Designing a minibinder against an archaeal methyltransferase domain protein

The target is a methyltransferase type 11 domain-containing protein from Archaea, and the sequence shown may be one domain of it.

Target sequence: MAPSFSDGHSKMYKPLNLKSEDHILEVGVGTGISLTNIPDFVKVDAIDYSEPMLVKARKRQEKGDFAAQINFQQMDAHALEFGNNQFDHSVVAHTLAVVAEPEVVLKEIMRVTKPSGLIVIVNHYKGRKGIIGTLWNPFRKRLGLGKHVDFKQVIEKCGLELLSEERVNRFTTHSKMLVCKVP

We begin with this helical, 90-residue minibinder: SEFEELLKLVPEELKPIMRKAKKFTELAVAVGLTHPGGGANASFQQKEKLRNMVYDIQDDLLEVIDKYPEYEEEMMEIIADMQVMLDWLN

In silico complex, binder last:
């Protein structure tokens, strides 16, 4: 039996109850900060649209920052370059709130995640904690960014089963985490 | 202004980036670039200026992001938000 993922106030992977040899997709990984919490007994495919951010994520890997085996790829989440039912679980941070067609993205993630697998959706851009976020938030609001994605409606429309909604602290941000099951 | 008062709390190297983000916001709002498909009445030159500002802001942030780990997530959010604005411009 694989060791359980350590608990704590910011443990976004805890709902997955990760097991040895689990294969995880992470969508929207940015510079890879979130991946430092994944245990060494899982495999991760990690994608982002931004190659410059992935360059920084790969540098973290070269420094030994990640326990897990991670494969980084530049990829558009609207058309995932993975096979059906390839992943045991998937995690989506930030990306769903900012993509052009969140239903298309979520359906692609469902396609590549095994039936009964979990999809965790984290929206961690709503809490501003530092001076940079305090300065940016008013402008973000004026630009209409992130204000009209109803994640529960997208989940329902795509036919996912919503299991839970939780508040989490991740990297000093306040986030809501939606845990869904692939039918 | 309230922006300039808060800006006093920001490292000097980051201040021009935040001013550029403010200026981008003002120009984008002025042409109605506040939702997908917005900015329909913007001229080609206005759109090109806005695109160039997106690239400049993203490049500036990527150049300094490793120096400010305490602001990394906030900078990543701005970079991602700028990408959304670029997508709306196209």
């Amino acid at each position: 039996m694989a060791p359980s993922f350590s608990d704590g106030h910011s443990k976004m992977y805890k709902p997955l109850n990760l097991k040895s040899e689990d294969h995880i997709l992470e969508v929207g990984v940015g510079t890879g900060i979130s991946l430092t919490n994944i245990p060494d007994f899982v495999k991760v495919d990690a994608i982002d649209y931004s190659e410059p951010m992935l360059v920084k994520a790969r540098k973290r890997q070269e420094k030994g920052d990640f326990a897990a085996q991670i494969n980084f790829q530049q990829m558009d989440a609207h058309a995932l370059e993975f096979g059906n039912n390839q992943f045991d679980h998937s995690v989506v941070a930030h990306t769903l709130a900012v993509v052009a067609e969140p239903e298309v993205v979520l359906k692609e993630i469902m396609r590549v995640t095994k039936p009964s697998g979990l999809i965790v959706i984290v929206n961690h851009y709503k809490g501003r904690k530092g001076i940079i976020g305090t300065l940016w938030n008013p402008f973000r609001k004026r630009l209409g960014l992130g204000k009209h994605v109803d994640f529960k409606q997208v989940i329902e429309k795509c036919g996912l089963e919503l299991l839970s909604e939780e508040r989490v602290n991740r990297f000093t941000t306040h986030s809501k985490m939606l845990v869904c099951k692939v039918p | 202004s309230e922006f300039e008062e808060l800006l006093k709390l920001v490292p000097e190297e980051l201040k021009p980036i935040m001013r550029k983000a403010k200026k981008f916001t003002e120009l984008a709002v002025a042409v109605g670039l506040t939702h997908p498909g917005g900015g329909a009445n913007a001229s080609f030159q206005q759109k090109e200026k806005l695109r160039n500002m997106v690239y400049d802001i993203q490049d500036d942030l990527l150049e300094v992001i490793d120096k400010y780990p305490e602001y990394e997530e906030e900078m990543m959010e701005i970079i991602a938000d700028m990408q959304v604005m670029l997508d709306w411009l196209n």

The site has two sides. One is a largely hydrophobic stretch of the target, including I131, I132, L135, W136, F139 and L143. The other mixes target T31, I33, P52 and M53 with the positively charged K56 and R60. Binder helices 1 and 2 meet the first side, helix 3 meets the second, and helix 4 spans both.

All structures and binding effects here come from computation, not measurement. Each round makes its mutations in the binder, starting from the best design so far.

Round 1. Would V10->R/F24->H/M85->F outcompete the starting design for the target?

Result: No, it is predicted to lose badly. Binder V10, in a loop, originally rests on target I131 and I132. Binder F24 in helix 2 meets target L143, and M85 in helix 4 meets target L143 and L145. The variant cannot be placed reliably, so its contacts are unknown. Polar side chains may suit this greasy surface poorly, but no single mutation can be blamed, and none is kept.

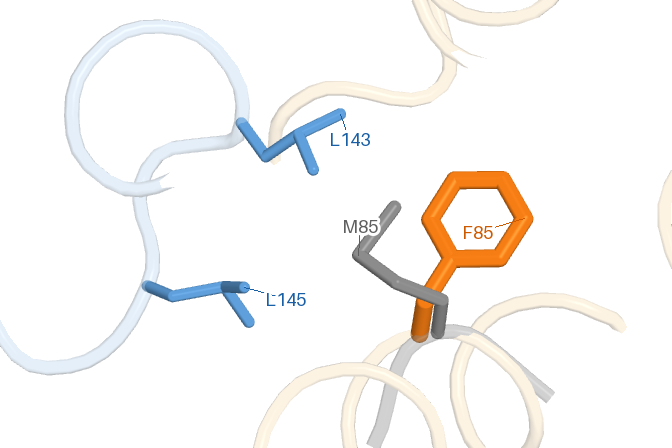
M85->F near target L143 and L145, with the variant laid onto the earlier pose, the old side chain gray, the new one orange and target residues blue. Throughout, dashed lines are the polar contacts of just the one model drawn; the text follows the consensus of the predictions, so the two can differ.

Round 2. Does F3->L/L33->I/M76->T bind less or more avidly than the starting design?

Result: About equally avidly, by prediction, and we keep the start. In helix 1, L3 only grazes target L135 and F139, which F3 lay against. Binder loop position 33 skims target L143 either way. In helix 4, T76 keeps target M53 but gives up G30 and T31. The lost packing seems dispensable, or is offset as binder M18 reaches target W136.

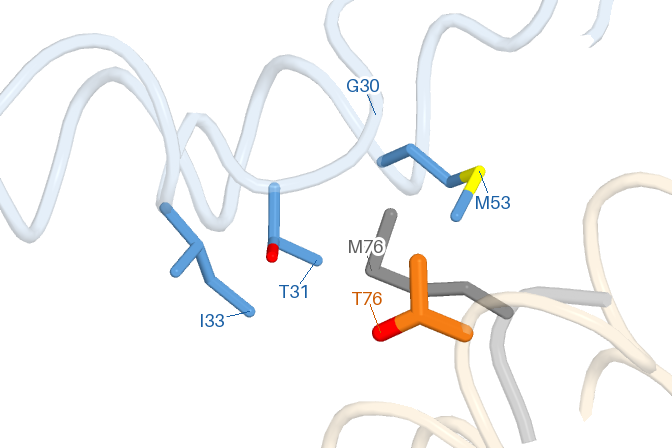
M76->T beside target G30, T31, I33 and M53.

Round 3. What does V29->W/E72->W/M76->Y do to affinity?

Result: It leaves predicted affinity about where it was, and is not kept. Position 29 in helix 2 still touches target R142. In helix 4, W72 trades target T31, I33 and a salt bridge to R60 for target H9. Binder Y76 leaves target T31 but gains H94 and a hydrogen bond to D48. Gains and losses may cancel.

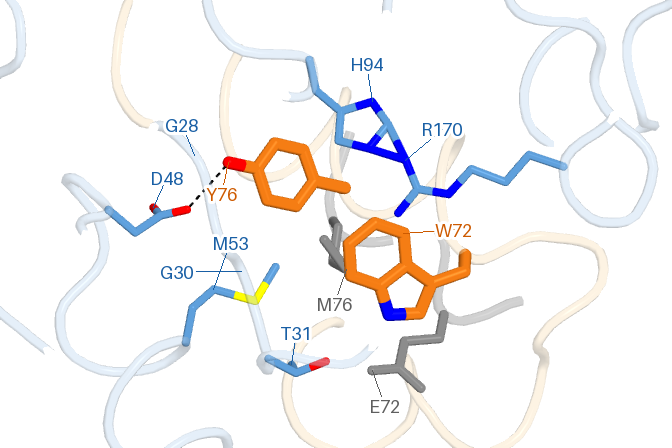
M76->Y and E72->W among target G30, T31, D48, M53 and H94.

Round 4. Would D81->A outcompete the starting design?

Result: Plausibly not; the two are modelled as evenly matched, so the start stays. Binder D81, in helix 4, hydrogen-bonds to target W136 and forms a salt bridge with R140. Alanine keeps only the packing on W136, and binder E77 also loses its bridge to target R140. These polar links apparently add little, perhaps because water satisfies them nearly as well.

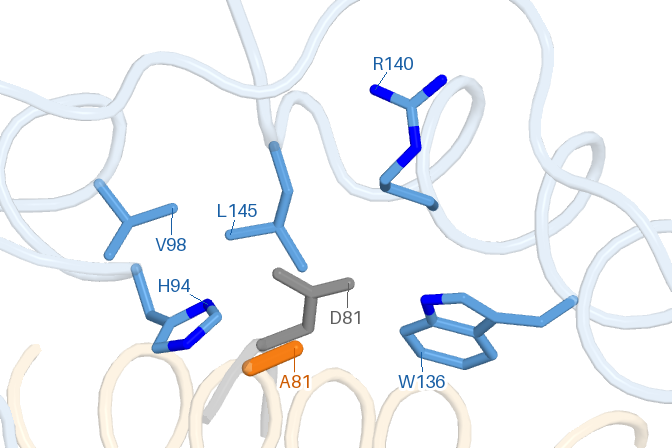
D81->A with target W136, R140 and L145.

Round 5. Can you tell whether V10->L/M76->S/E77->Y binds less or more avidly than the start?

Result: The prediction is about equally avidly, so nothing is carried forward. Binder L10 adds target L135 to its neighbours, while the small S76 scarcely reaches target T31 and M53. In helix 4, Y77 exchanges the bridge to target R140 for contacts with H94, H124 and R128, including a hydrogen bond to H124. New contacts need not bring a net gain.

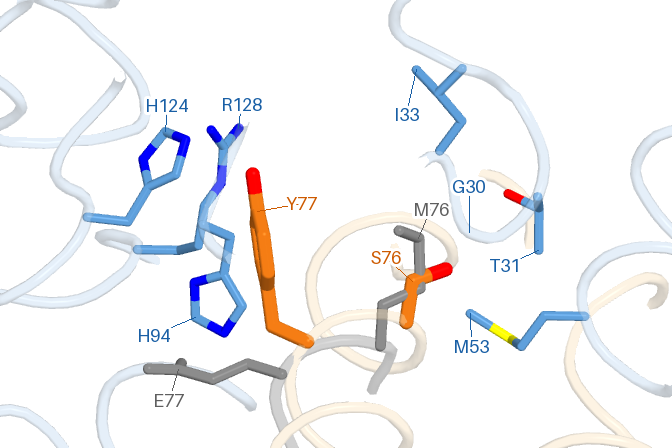
E77->Y and M76->S with target T31, M53, H94, H124 and R128.

Round 6. A basic question: what does Y71->Q do to affinity?

Result: Computed affinity hardly moves, and the start remains the best design so far. In the loop before helix 4, tyrosine covers target I131 and I132, whereas glutamine touches only I132. The aromatic ring appears optional.

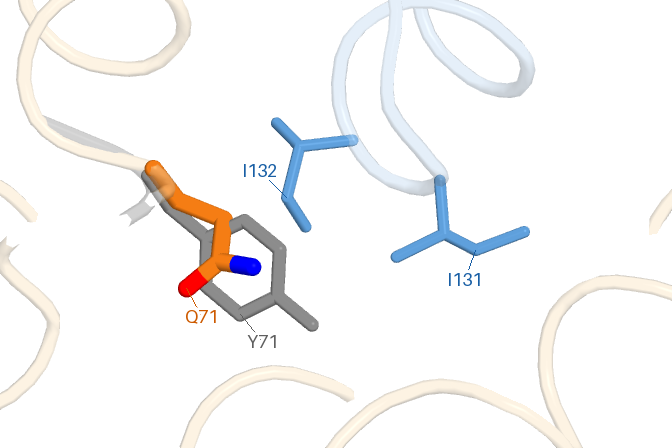
Y71->Q next to target I131 and I132.

Round 7. Would Y55->K/M76->E/I79->V win a contest with the starting design?

Result: Yes, by a large predicted margin, and all three mutations go forward. Where methionine only packed, binder E76 hydrogen-bonds to both the backbone and the side chain of target T31. Binder V79, also in helix 4, keeps target M53, and position 55 in helix 3 has no lasting contact before or after. Elsewhere, binder D66 gains a salt bridge to target R60, and binder Q83 a hydrogen bond to target S50. A carboxylate anchored on the threonine's donor groups is an attractive explanation, though this round does not isolate it.

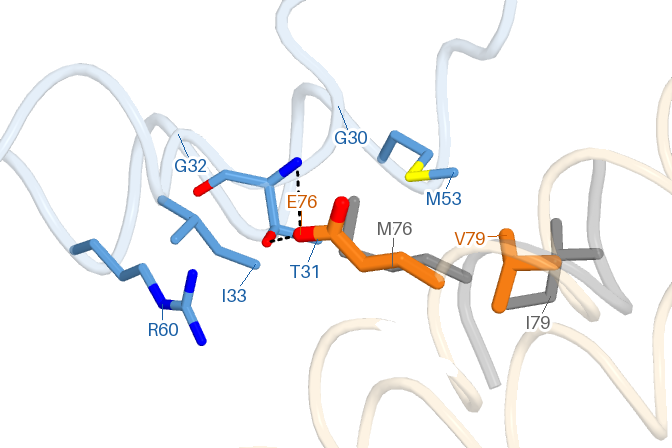
M76->E and I79->V with target G30, T31, I33 and M53.

Round 8. Does K22->I/M82->F/D87->A bind less or more avidly than the best design so far?

Result: Far less avidly, by prediction, so it is dropped. Position 22 in helix 2 still meets target F139, and position 82 in helix 4 still meets target W136. Further along helix 4, A87 loses the aspartate's hydrogen bond to target Y49, and binder E76 loses its bond to the backbone of target T31. Those losses may matter, as may a rigid ring replacing flexible methionine; we cannot separate them.

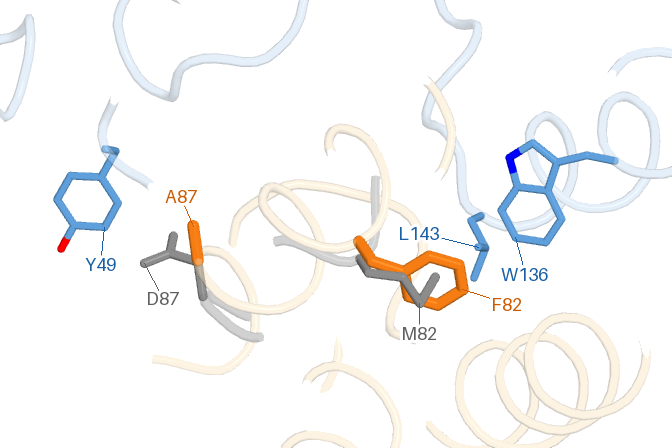
M82->F and D87->A with target Y49, W136 and L143.

Round 9. What happens to affinity with L62->E?

Result: Predicted affinity falls sharply, and leucine stays. Binder L62, in helix 3, lies against target P52 and K56. Glutamate finds no stable partner, despite that lysine. The binder shifts, and its D66 loses the bridge to target R60. The leucine's nonpolar packing probably helps seat this helix.

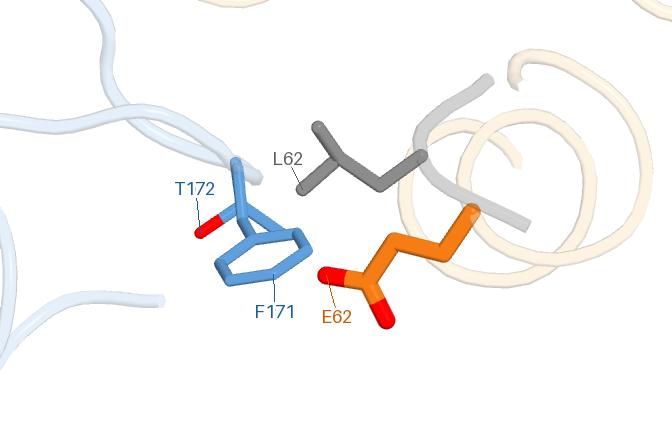
L62->E with target F171 and T172, the old binder laid onto the new pose.

Round 10. Would I65->A outcompete the best design so far?

Result: No, it is expected to lose heavily, and is set aside. Binder I65, in helix 3, only brushes target K56 and R60, and alanine makes no lasting contact. Binder E77 loses its bridge to target R140, but that happened without penalty in round 4. The contacts do not explain this result.

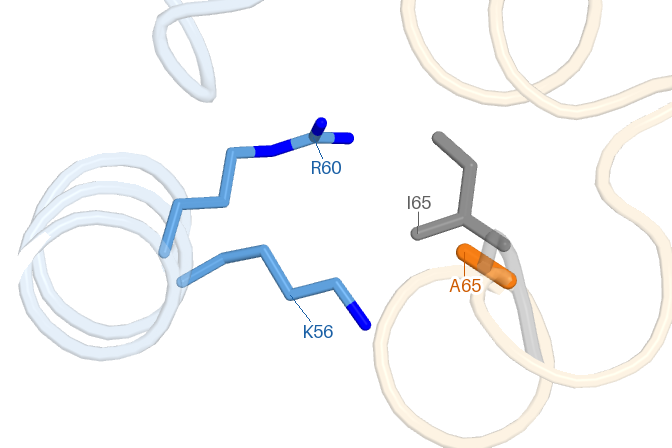
I65->A near target K56 and R60.

Round 11. Would you say A21->L/Y71->F/E76->M binds less or more avidly than the best design so far?

Result: Much less avidly, as modelled, and none is kept. Position 21 in helix 2 retains target W136, and binder F71 retains target I131 and I132. Methionine at 76, however, loses both hydrogen bonds to target T31 and touches only I33. This fits an important role for the glutamate, although the bulkier binder L21 could contribute.

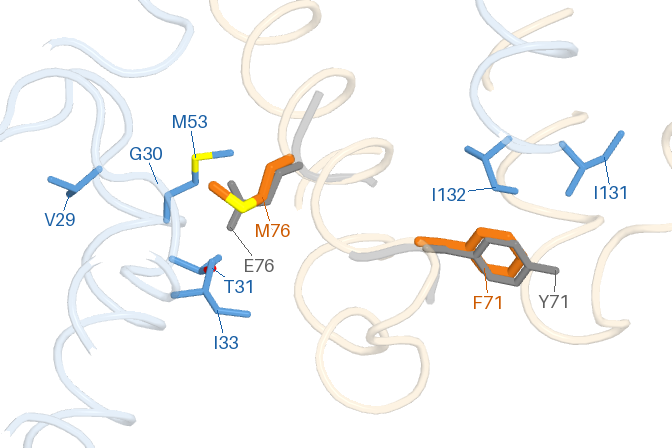
E76->M and Y71->F with target T31, I33, M53, I131 and I132.

Round 12. What does V10->I/E77->F/I78->D do to affinity?

Result: It greatly reduces predicted affinity and is discarded. Beforehand, binder V10 touches target I131 and I132, binder E77 pairs with target R140, and I78 in helix 4 leans on target W136. No trustworthy placement emerges for the variant. Since round 5 tolerated similar changes at 10 and 77, the new charge beside the tryptophan is the main suspect, though unproven.

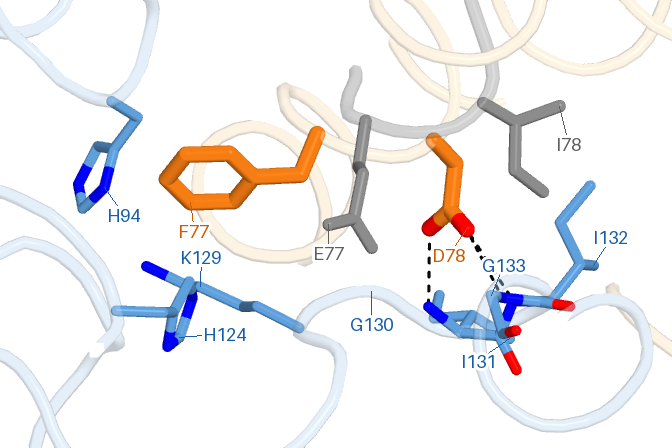
E77->F and I78->D with target H94, H124 and K129 through G133.

Round 13. Would E72->L beat the best design so far for the target?

Result: Yes, it is predicted to, and it becomes the best design so far. Leucine gives up the salt bridge to target R60 but stays against I33, while binder E73 gains contact with target H124. An aliphatic side chain plausibly suits that isoleucine better than a carboxylate does. Hydrophobicity alone may not suffice: tryptophan here, alongside other mutations in round 3, left target I33 and brought no gain.

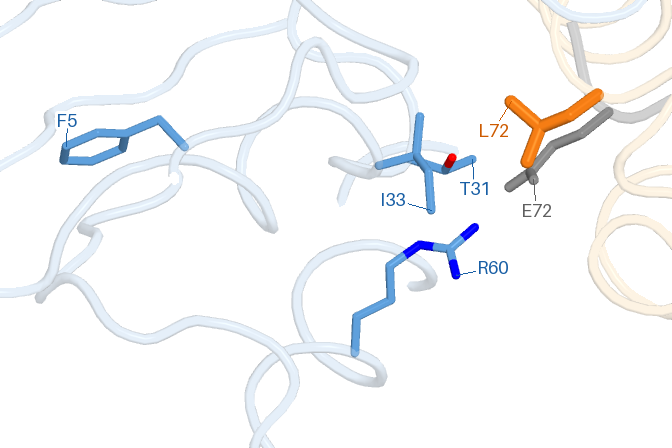
E72->L with target F5, T31, I33 and R60.

Round 14. Does E76->K bind less or more avidly than the best design so far?

Result: Far less avidly, the prediction says, so glutamate stays. Lysine still touches target M53 but loses both hydrogen bonds to T31, and binder Q83 loses its bond to target S50. This single mutation supports the inference that position 76 works best as a hydrogen-bond acceptor, although the positive charge may carry its own cost.

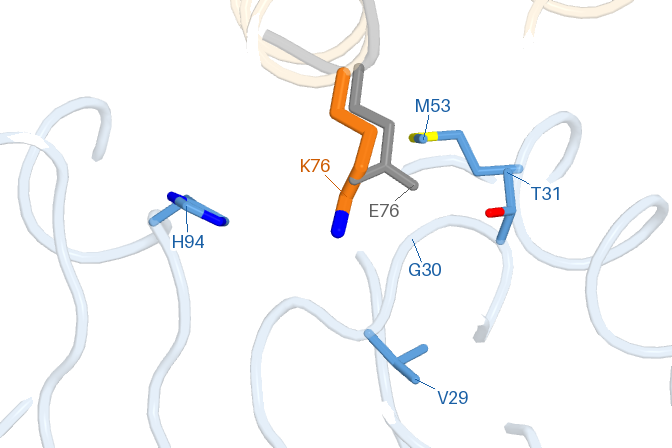
E76->K with target G30, T31, M53 and H94.

Round 15. How does F24->Y/I65->H/E74->D affect affinity?

Result: It lowers computed affinity steeply and is not kept. Binder Y24 retains target L143, and binder H65 gains a hydrogen bond to target T31. In helix 4, the shorter D74 still bonds to the backbone of target G130 and G133, with less packing. Meanwhile, binder D66 loses its bridge to target K56, and binder Q83 its bond to target S50. These indirect losses may outweigh the new bond, but we cannot assign them to one mutation.

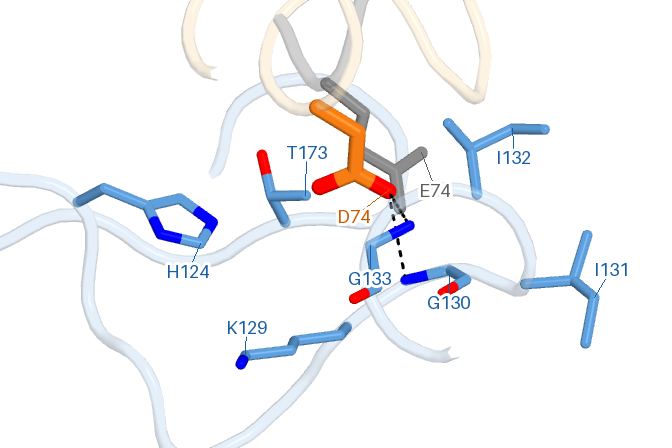
E74->D with target G130, I131, I132 and G133.

The best design overall comes from round 13. It carries Y55->K/E72->L/M76->E/I79->V and is predicted to bind far better than the start, with a confidently modelled interface.

Final sequence: SEFEELLKLVPEELKPIMRKAKKFTELAVAVGLTHPGGGANASFQQKEKLRNMVKDIQDDLLEVIDKYPEYLEEMEEIVADMQVMLDWLN

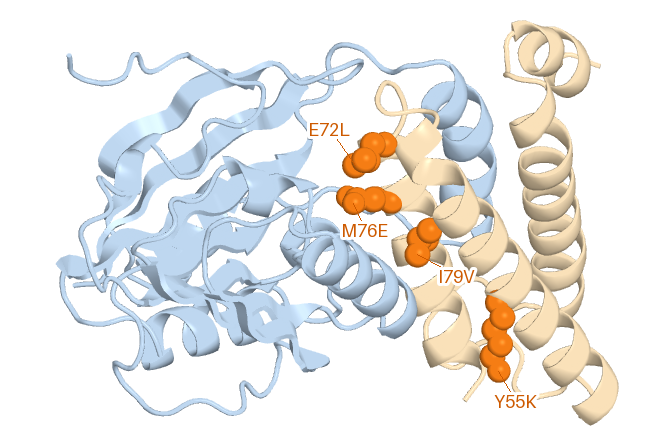
The whole final complex, with the target pale blue, the binder pale orange and side chains that differ from the start as orange spheres.

So what does this target want? The predictions favor glutamate at binder position 76, bonded to target T31, leucine at 72 against target I33, and leucine at 62 against target P52. They also favor keeping isoleucine at 65, for reasons the contacts leave open. Across the target's hydrophobic stretch, the favored design keeps nonpolar side chains at binder positions 10, 24, 78, 82 and 85, though the evidence there comes from combined mutations. Polar links from binder D66, Q83 and D87 to target K56 and R60, S50 and Y49, respectively, look worth preserving, but none is tested alone.

Binder positions 3, 29, 71, 77 and 81 appear more forgiving, at least in the starting design. The predictions argue against lysine at 76, glutamate at 62 and alanine at 65, and, more tentatively, against new charges facing target I131, I132 or W136.